# Tuning a nanobody against a VRR-NUC domain protein

## The starting design

The starting design is a 119-residue nanobody that sits against a mostly helical face of its target, a VRR-NUC domain-containing protein from Sphingomonadaceae. Every structure and binding effect described here is a computational prediction, not a measurement.

Target sequence: MTHGELVNKLLLAVTPFGLAWPNATGCAKVEGRMLRYGLPGSADILACVGGRMIGIEAKVGRDAWRPKQRAFADALTRAGGTYILARSTDGTGDDAVTATLEAIHGC

Starting nanobody sequence: EVQLVESGGGLVQAGGSLRLSCAASGFTVSTNAMGWYRQAPGKQRVVVASILSDGLTGYANSVKGRFTISRDNAKNTVYLQMNSLKPEDTAVYYCARFEWRDGVYTESWGQGTQVTVSS

Computed backbone of the complex, before any changes:
């Protein structure tokens, strides 16, 4: 499965339990200039479940957890939020969804 | 037009069972995320169970092991089997549909069905 398909699957799994939306970050070239948008390293999905801020990072296969993502996870945790690394290992995303729902219920 | 119609509510004694049905029209249940919610008097509406398009389910901790969400794709219907009912399960139960498409989020709700569990 693609990273985008995993993100969409995670959104639909979490939405019944709270508010969830895709978090856009990156760079865009506009009229010959590079524009940065969003917070670098922030999670693919942001959510509010039971009044708690949740960040969900979607990983497919062996995709690396990057330094800026680790920094975001630490900052979110210090602020009282929950960071979830949701990895799909078998191309279905079922393991990523199950782990995410268990982490949300543990909040 | 999207419509969700719940049925199967009623009065039941504690320890009893009920099966709720959600008949859907205007969309296909097997290609959508579906859920059951409940709202007790004076409380917020909360999730009970969800089912994804691939059949993967999720449950609130308070109902896990007692309630089962399922669907019949031929009837375009979602079910909630409720076993070992407790007075705390007394609420209006709602069926819901959730969709994320091209960055647009939509949700649709039924009118609800009353479940009353007496001690």
């Amino acid at each position: 499965m693609t990273h985008g398909e995993l993100v969409n699957k995670l959104l639909l799994a979490v939405t019944p339990f709270g508010l969830a939306w895709p978090n856009a970050t990156g760079c865009a070239k506009v009229e010959g200039r590079m524009l940065r948008y969003g917070l670098p390293g922030s999670a693919d999905i942001l959510a509010c479940v039971g009044g708690r801020m949740i960040g969900i990072e979607a990983k497919v296969g062996r995709d690396a957890w990057r330094p800026k993502q680790r920094a975001f996870a630490d900052a979110l945790t210090r602020a009282g939020g929950t960071y979830i690394l949701a990895r799909s290992t078998d191309g279905t995303g079922d393991d990523a969804v199950t782990a995410t729902l268990e982490a949300i219920h543990g909040c | 037009e999207v419509q969700l119609v719940e049925s199967g509510g009623g009065l039941v004694q504690a320890g009893g069972s009920l099966r709720l049905s959600c008949a859907a029209s205007g969309f296909t249940v097997s290609t959508n995320a579906m859920g059951w919610y409940r709202q007790a008097p004076g409380k917020q509406r909360v999730v009970v169970a969800s089912i994804l398009s691939d059949g993967l389910t999720g449950y609130a901790n308070s109902v896990k092991g007692r309630f089962t969400i399922s669907r019949d794709n031929a009837k375009n219907t979602v079910y909630l089997q409720m076993n070992s009912l407790k007075p705390e399960d007394t609420a209006v139960y709602y069926c819901a549909r959730f969709e994320w498409r091209d960055g647009v989020y939509t949700e649709s709700w039924g009118q609800g069905t009353q479940v009353t569990v007496s001690s």

Residues are numbered sequentially along each chain, not by an antibody scheme.

All three binding loops take part. In CDR1, Ala33 touches target Leu12. In CDR2, Leu52 lies across target Lys9, Leu12 and Ala13, Asp54 forms a salt bridge with target Lys9, Leu56 meets target Val97, and the backbone of Tyr59 hydrogen-bonds to target His105. In CDR3, Trp100 spans a patch where the target's helix meets a strand, and Tyr105 rests on target Thr15.

The binder's Tyr37, Val47, Ser50 and Phe98 gather around target Pro16. From the binder's framework, Val47 also reaches target Phe17, and Asn61 touches target His105.

Each design below adds one mutation to the working design, meaning the best sequence up to that point, and is judged against it.

## W100F

Should W100F be adopted, the target is predicted to be held more weakly. The binder's Trp100 covers target Leu11, Leu12, Ala20, Trp21 and Pro22 and hydrogen-bonds to target Thr15. The variant cannot be placed reliably, so any explanation is an inference: phenylalanine offers less surface and has no side-chain donor for a hydrogen bond. Trp100 stays.

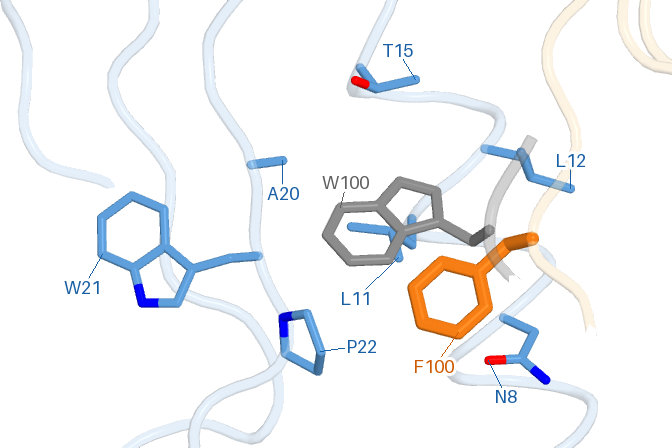
W100F, with the old side chain in gray, the new one in orange and target residues, including Leu12, Thr15 and Trp21, in blue. Each close-up shows one of several predicted models, with close polar atoms joined by dashes; the text follows the consensus of the predictions, so the two can differ.

## L56Y

With L56Y introduced, the computed affinity for the target falls. Leu56 in CDR2 makes a nonpolar contact with target Val97, whereas the tyrosine variant has no dependable bound structure. A rigid ring tipped with a hydroxyl may suit this spot less well than an aliphatic chain. The mutation is set aside.

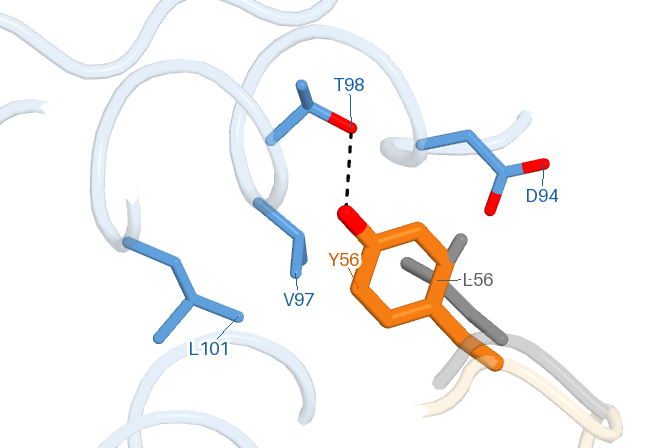
L56Y beside target Asp94, Val97, Thr98 and Leu101.

## L56R

For the L56R variant, modelled binding is worse. Arginine could in principle pair with the target's nearby Asp94, but the complex is too uncertain to show such a pair. Bringing a charge to the place where leucine meets target Val97 is a plausible cost, and the working design keeps Leu56.

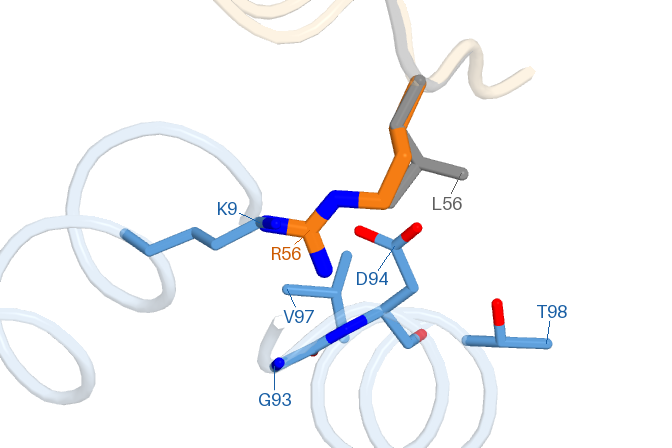
L56R laid onto the earlier design's pose, near target Lys9, Asp94, Val97 and Thr98.

## A33F

Predicted affinity following A33F decreases relative to the working design. The methyl group of the binder's Ala33 already reaches target Leu12, so a benzyl group may crowd the helix. The variant's own contacts are unresolved, and alanine is retained.

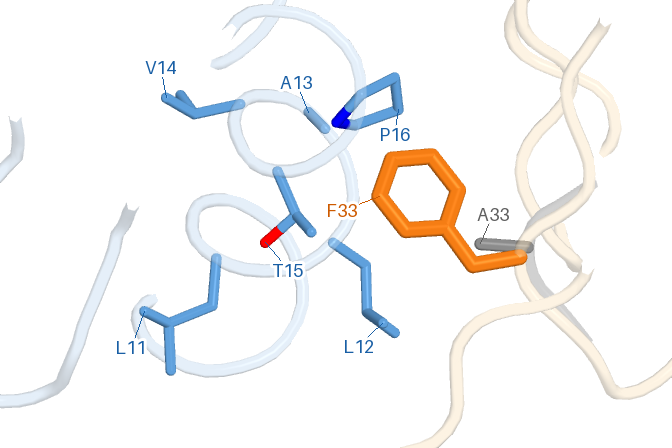
A33F superimposed on the earlier design's pose, along target residues Leu11 to Pro16.

## L56T

There is reason to expect that L56T makes binding weaker. No trustworthy arrangement emerges for this design. Threonine is shorter and more polar than leucine, so it probably covers target Val97 less well. Leu56 remains in place.

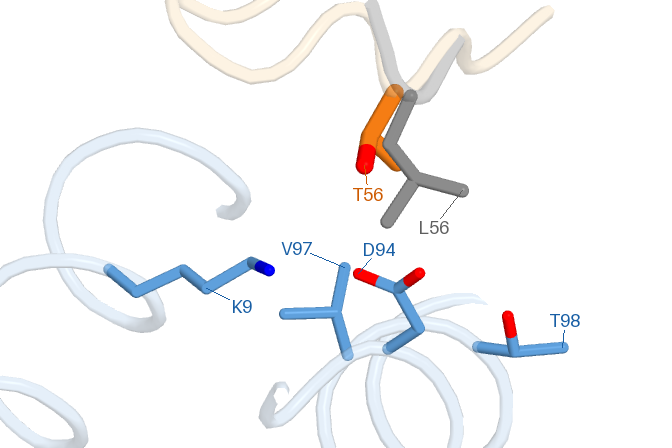
L56T overlaid on the earlier design's pose, with target Lys9, Asp94, Val97 and Thr98.

## A33I

Per the model, binding after A33I moves downward from that of the working design. Isoleucine is nonpolar, like the alanine that touches target Leu12, yet its place at the interface cannot be established. Taken with the phenylalanine result, this suggests that space is limited here. Ala33 is kept.

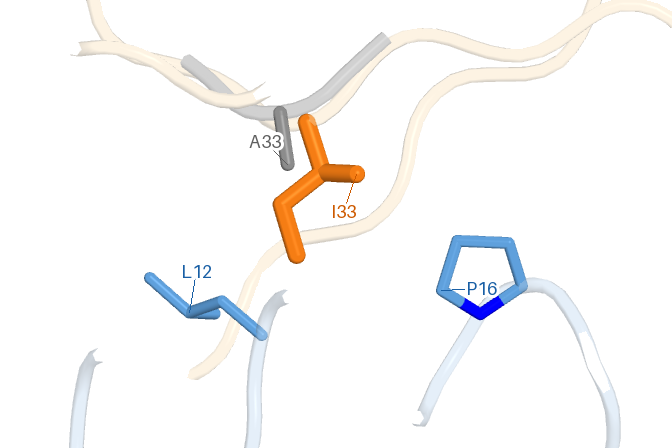
A33I next to target Leu12 and Pro16.

## L52W

If L52W is adopted, the binder is expected to grip the target more weakly. Leu52 in CDR2 fits against target Lys9, Leu12 and Ala13, on neighbouring turns of one helix. A broad indole may be too bulky for that seat, although the variant gives no firm geometry to confirm it. The working design is unchanged.

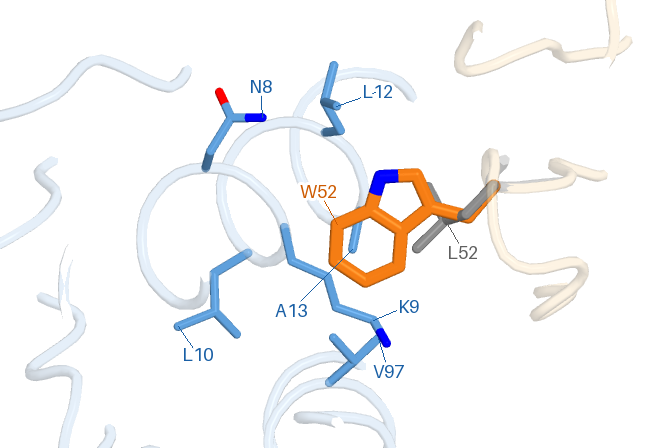
L52W laid onto the earlier design's pose, facing target Lys9, Leu12, Ala13 and Val97.

## Y59G

With Y59G in place, predicted affinity rises. The binder's residue 59 hydrogen-bonds to target His105 through its backbone, and the bond survives removal of the ring. The contacts therefore do not explain the gain. Glycine may allow a more comfortable backbone conformation or relieve crowding. Y59G enters the working design.

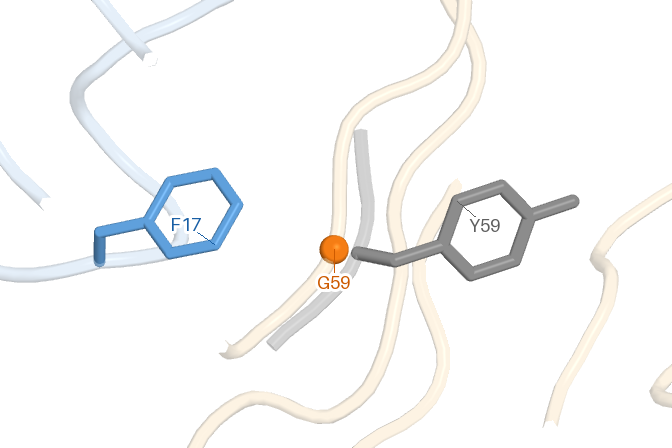
Y59G near target Phe17.

## Y105V

The Y105V variant is computed to bind worse. The binder's Tyr105 leans on target Thr15, and the much shorter valine may fail to reach it, though the new contacts cannot be read with confidence. Tyrosine stays.

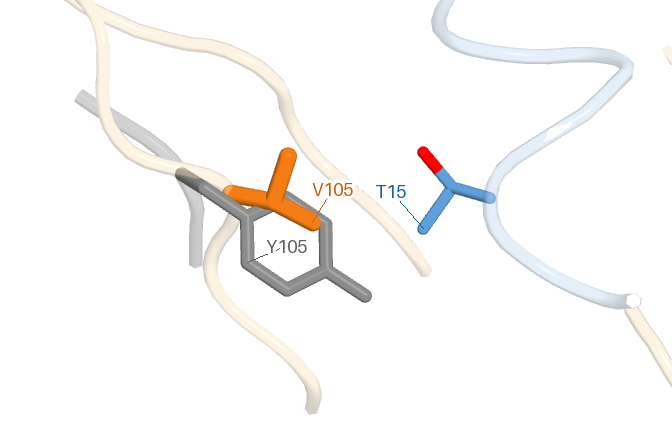
Y105V beside target Thr15.

## Y105A

Following Y105A, modelled affinity decreases sharply against the working design. Again the variant has no well-defined placement. Alanine removes even more of the side chain that meets target Thr15, and the larger penalty fits the idea that this position needs bulk and reach. The mutation is not carried forward.

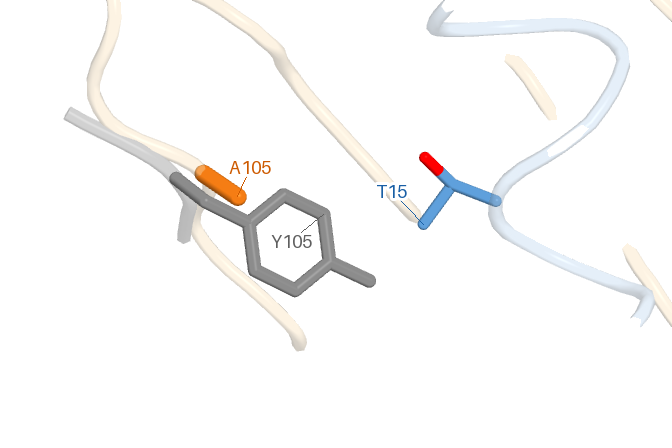
Y105A with target Thr15.

## W100M

W100M can be expected to make binding far weaker. In the working design, the binder's Trp100 contacts target Leu11, Leu12, Trp21 and Pro22 and keeps its hydrogen bond to target Thr15. The methionine complex is poorly determined, but hydrophobic character alone apparently cannot replace a flat ring system with an NH donor. Trp100 is retained.

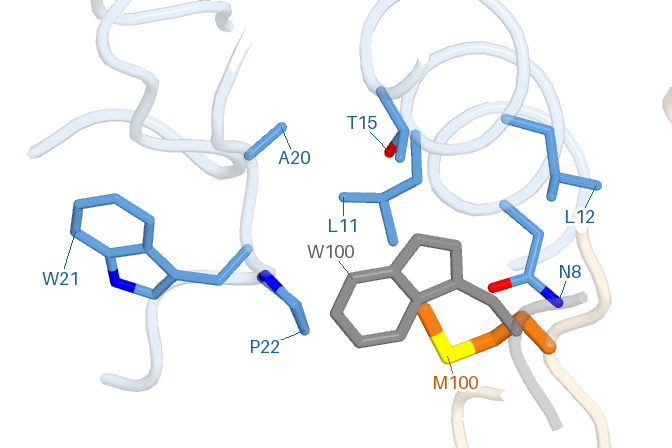
W100M superimposed on the earlier design's pose, among target Leu11, Leu12, Thr15, Trp21 and Pro22.

## D54L

In the model, binding after D54L moves steeply downward. The binder's Asp54 has mixed surroundings, with a salt bridge to target Lys9 and a like charge nearby in target Asp94. Leucine removes both the attraction and the repulsion. With no reliable structure for the variant, the likeliest reading is that the salt bridge is worth more than the repulsion costs. Asp54 stays.

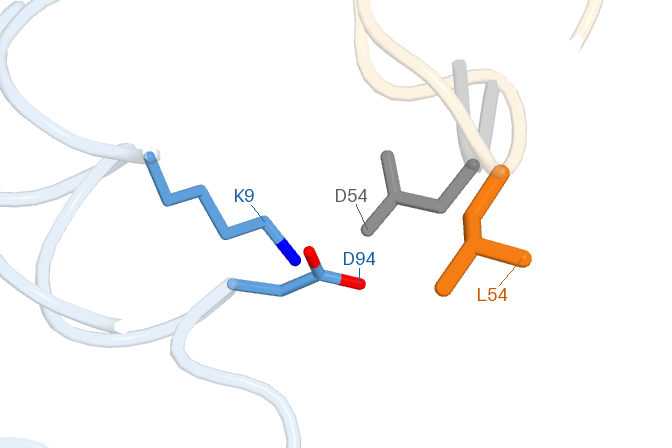
D54L near target Lys9 and Asp94.

## G59S

Should G59S be made, the target is predicted to be held much more weakly. The binder's Gly59 bonds to target His105 through backbone atoms that serine also has, so that contact does not account for the loss, and the variant's binding mode is unclear. Since glycine outperforms both a large and a small residue, its backbone freedom or lack of any side chain may be what matters. Gly59 is kept.

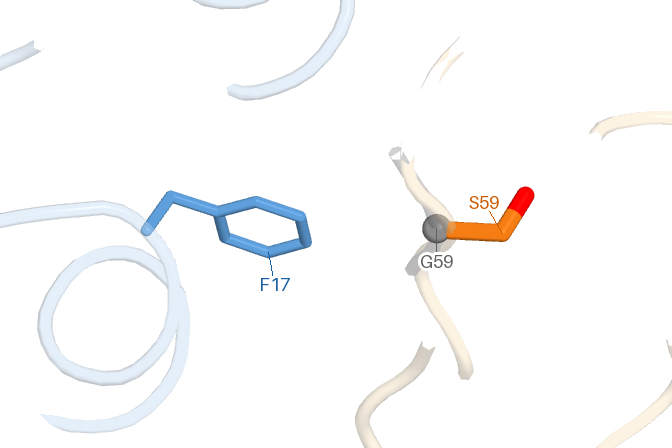
G59S near target Phe17.

## F98W

With F98W introduced, computed affinity rises greatly. Phe98 in CDR3 touches only target Pro16. Tryptophan keeps that contact, extends to target Leu12 and Thr15, and hydrogen-bonds to the backbone of that leucine.

Elsewhere, the binder's Tyr37 loses its hydrogen bond to the backbone of target Pro16. The larger ring and its NH donor appear to more than repay this loss. F98W joins Y59G in the working design.

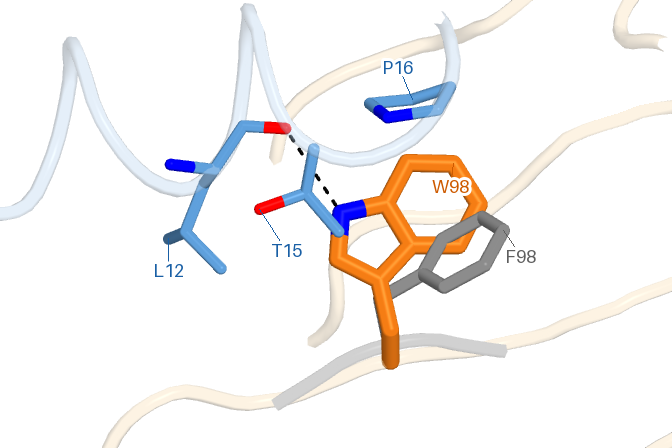
F98W against target Leu12, Thr15 and Pro16.

## W100Y

For the W100Y variant, predicted binding is far worse. Tyrosine is aromatic and can donate a hydrogen bond, but its ring is smaller and its donor lies elsewhere. It probably cannot both bond to target Thr15 and cover target Leu11, Leu12, Trp21 and Pro22 as tryptophan does, although its actual position is uncertain. Trp100 remains.

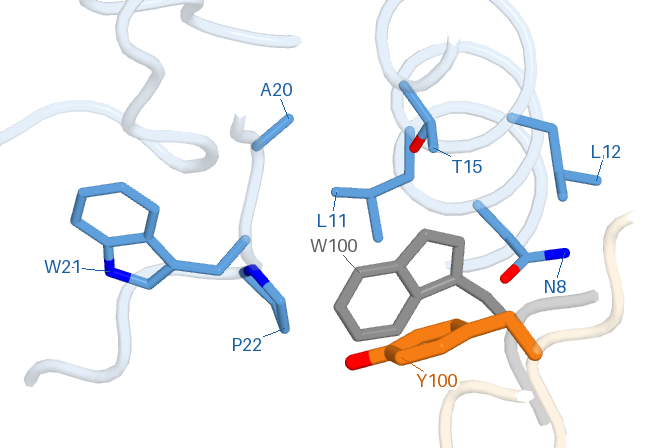
W100Y overlaid on the earlier design's pose, with target Leu11, Leu12, Thr15, Trp21 and Pro22.

## L56R revisited

Modelled affinity following L56R, with the current working design as reference, decreases greatly. This time the contacts can be compared. The binder's Leu56 lies against target Asp94 and Val97. Arginine still touches Val97 and gains a hydrogen bond to target Thr98, but it gives up the packing against Asp94 and forms no salt bridge with it.

The binder's Leu52 also loses contact with target Lys9. The new hydrogen bond seems too little to offset the disturbed packing, and Leu56 stays.

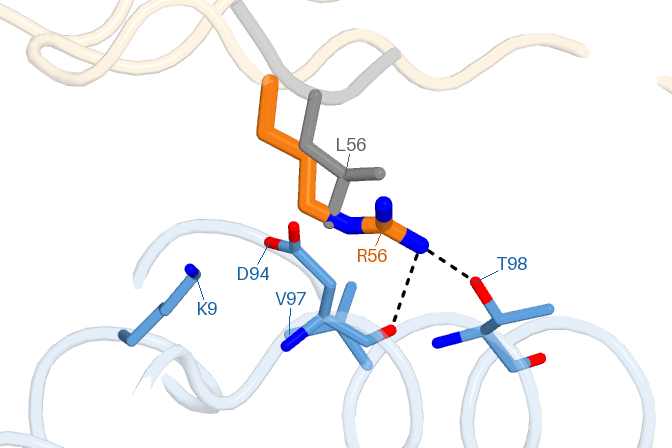
L56R among target Lys9, Asp94, Val97 and Thr98.

## S50I

There is reason to expect that S50I makes binding much stronger. In the working design, Ser50 of CDR2 only grazes target Pro16. Isoleucine settles against both Ala13 and Pro16 of the target, although the binder's Trp98 no longer touches target Thr15. A branched hydrocarbon probably fills a nonpolar gap that the small, polar serine leaves open. S50I is carried forward.

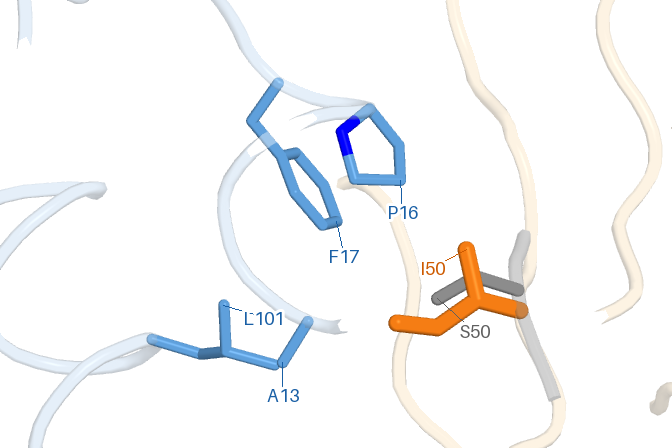
S50I with target Ala13, Pro16, Phe17 and Leu101.

## The resulting design

The best design of the series carries S50I, Y59G and F98W. Its interface is modelled with confidence, and it is predicted to bind far better than the starting design.

Final nanobody sequence: EVQLVESGGGLVQAGGSLRLSCAASGFTVSTNAMGWYRQAPGKQRVVVAIILSDGLTGGANSVKGRFTISRDNAKNTVYLQMNSLKPEDTAVYYCARWEWRDGVYTESWGQGTQVTVSS

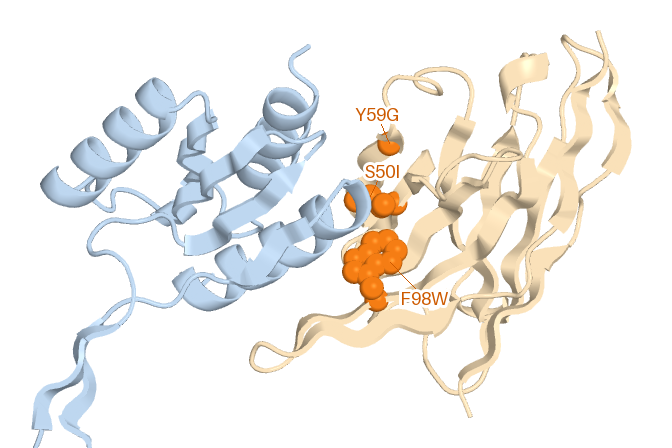
The whole final complex, with the target in pale blue, the binder in pale orange and the side chains changed by S50I, Y59G and F98W as orange spheres.

## What this target wants from a binder

The predictions favor close nonpolar packing around target Leu12, Ala13 and Pro16, supported by well-placed hydrogen bonds. Tryptophans at binder positions 98 and 100 supply both, the first bonding to the backbone of target Leu12 and the second to target Thr15 while reaching the adjacent strand. Medium-sized aliphatic side chains suit the binder's CDR2, with isoleucine at 50 and leucine at 52 and 56.

Around this core, the predictions favor a binder with a small alanine at 33, an aspartate at 54 to pair with target Lys9, glycine at 59 and a large side chain such as tyrosine at 105. The binder's framework residues Tyr37, Val47 and Asn61 also touch the target, but no mutation here tests them.

The changes to avoid in the binder are added bulk at 33 or 52, smaller side chains at 100 or 105, and loss of the charge at 54. Polar or charged replacements at 56 are also disfavored, as are both side chains tried at 59. Enlarging a residue is predicted to help at 50 and 98, where the new side chain keeps its contact with target Pro16 and reaches further along the same helix.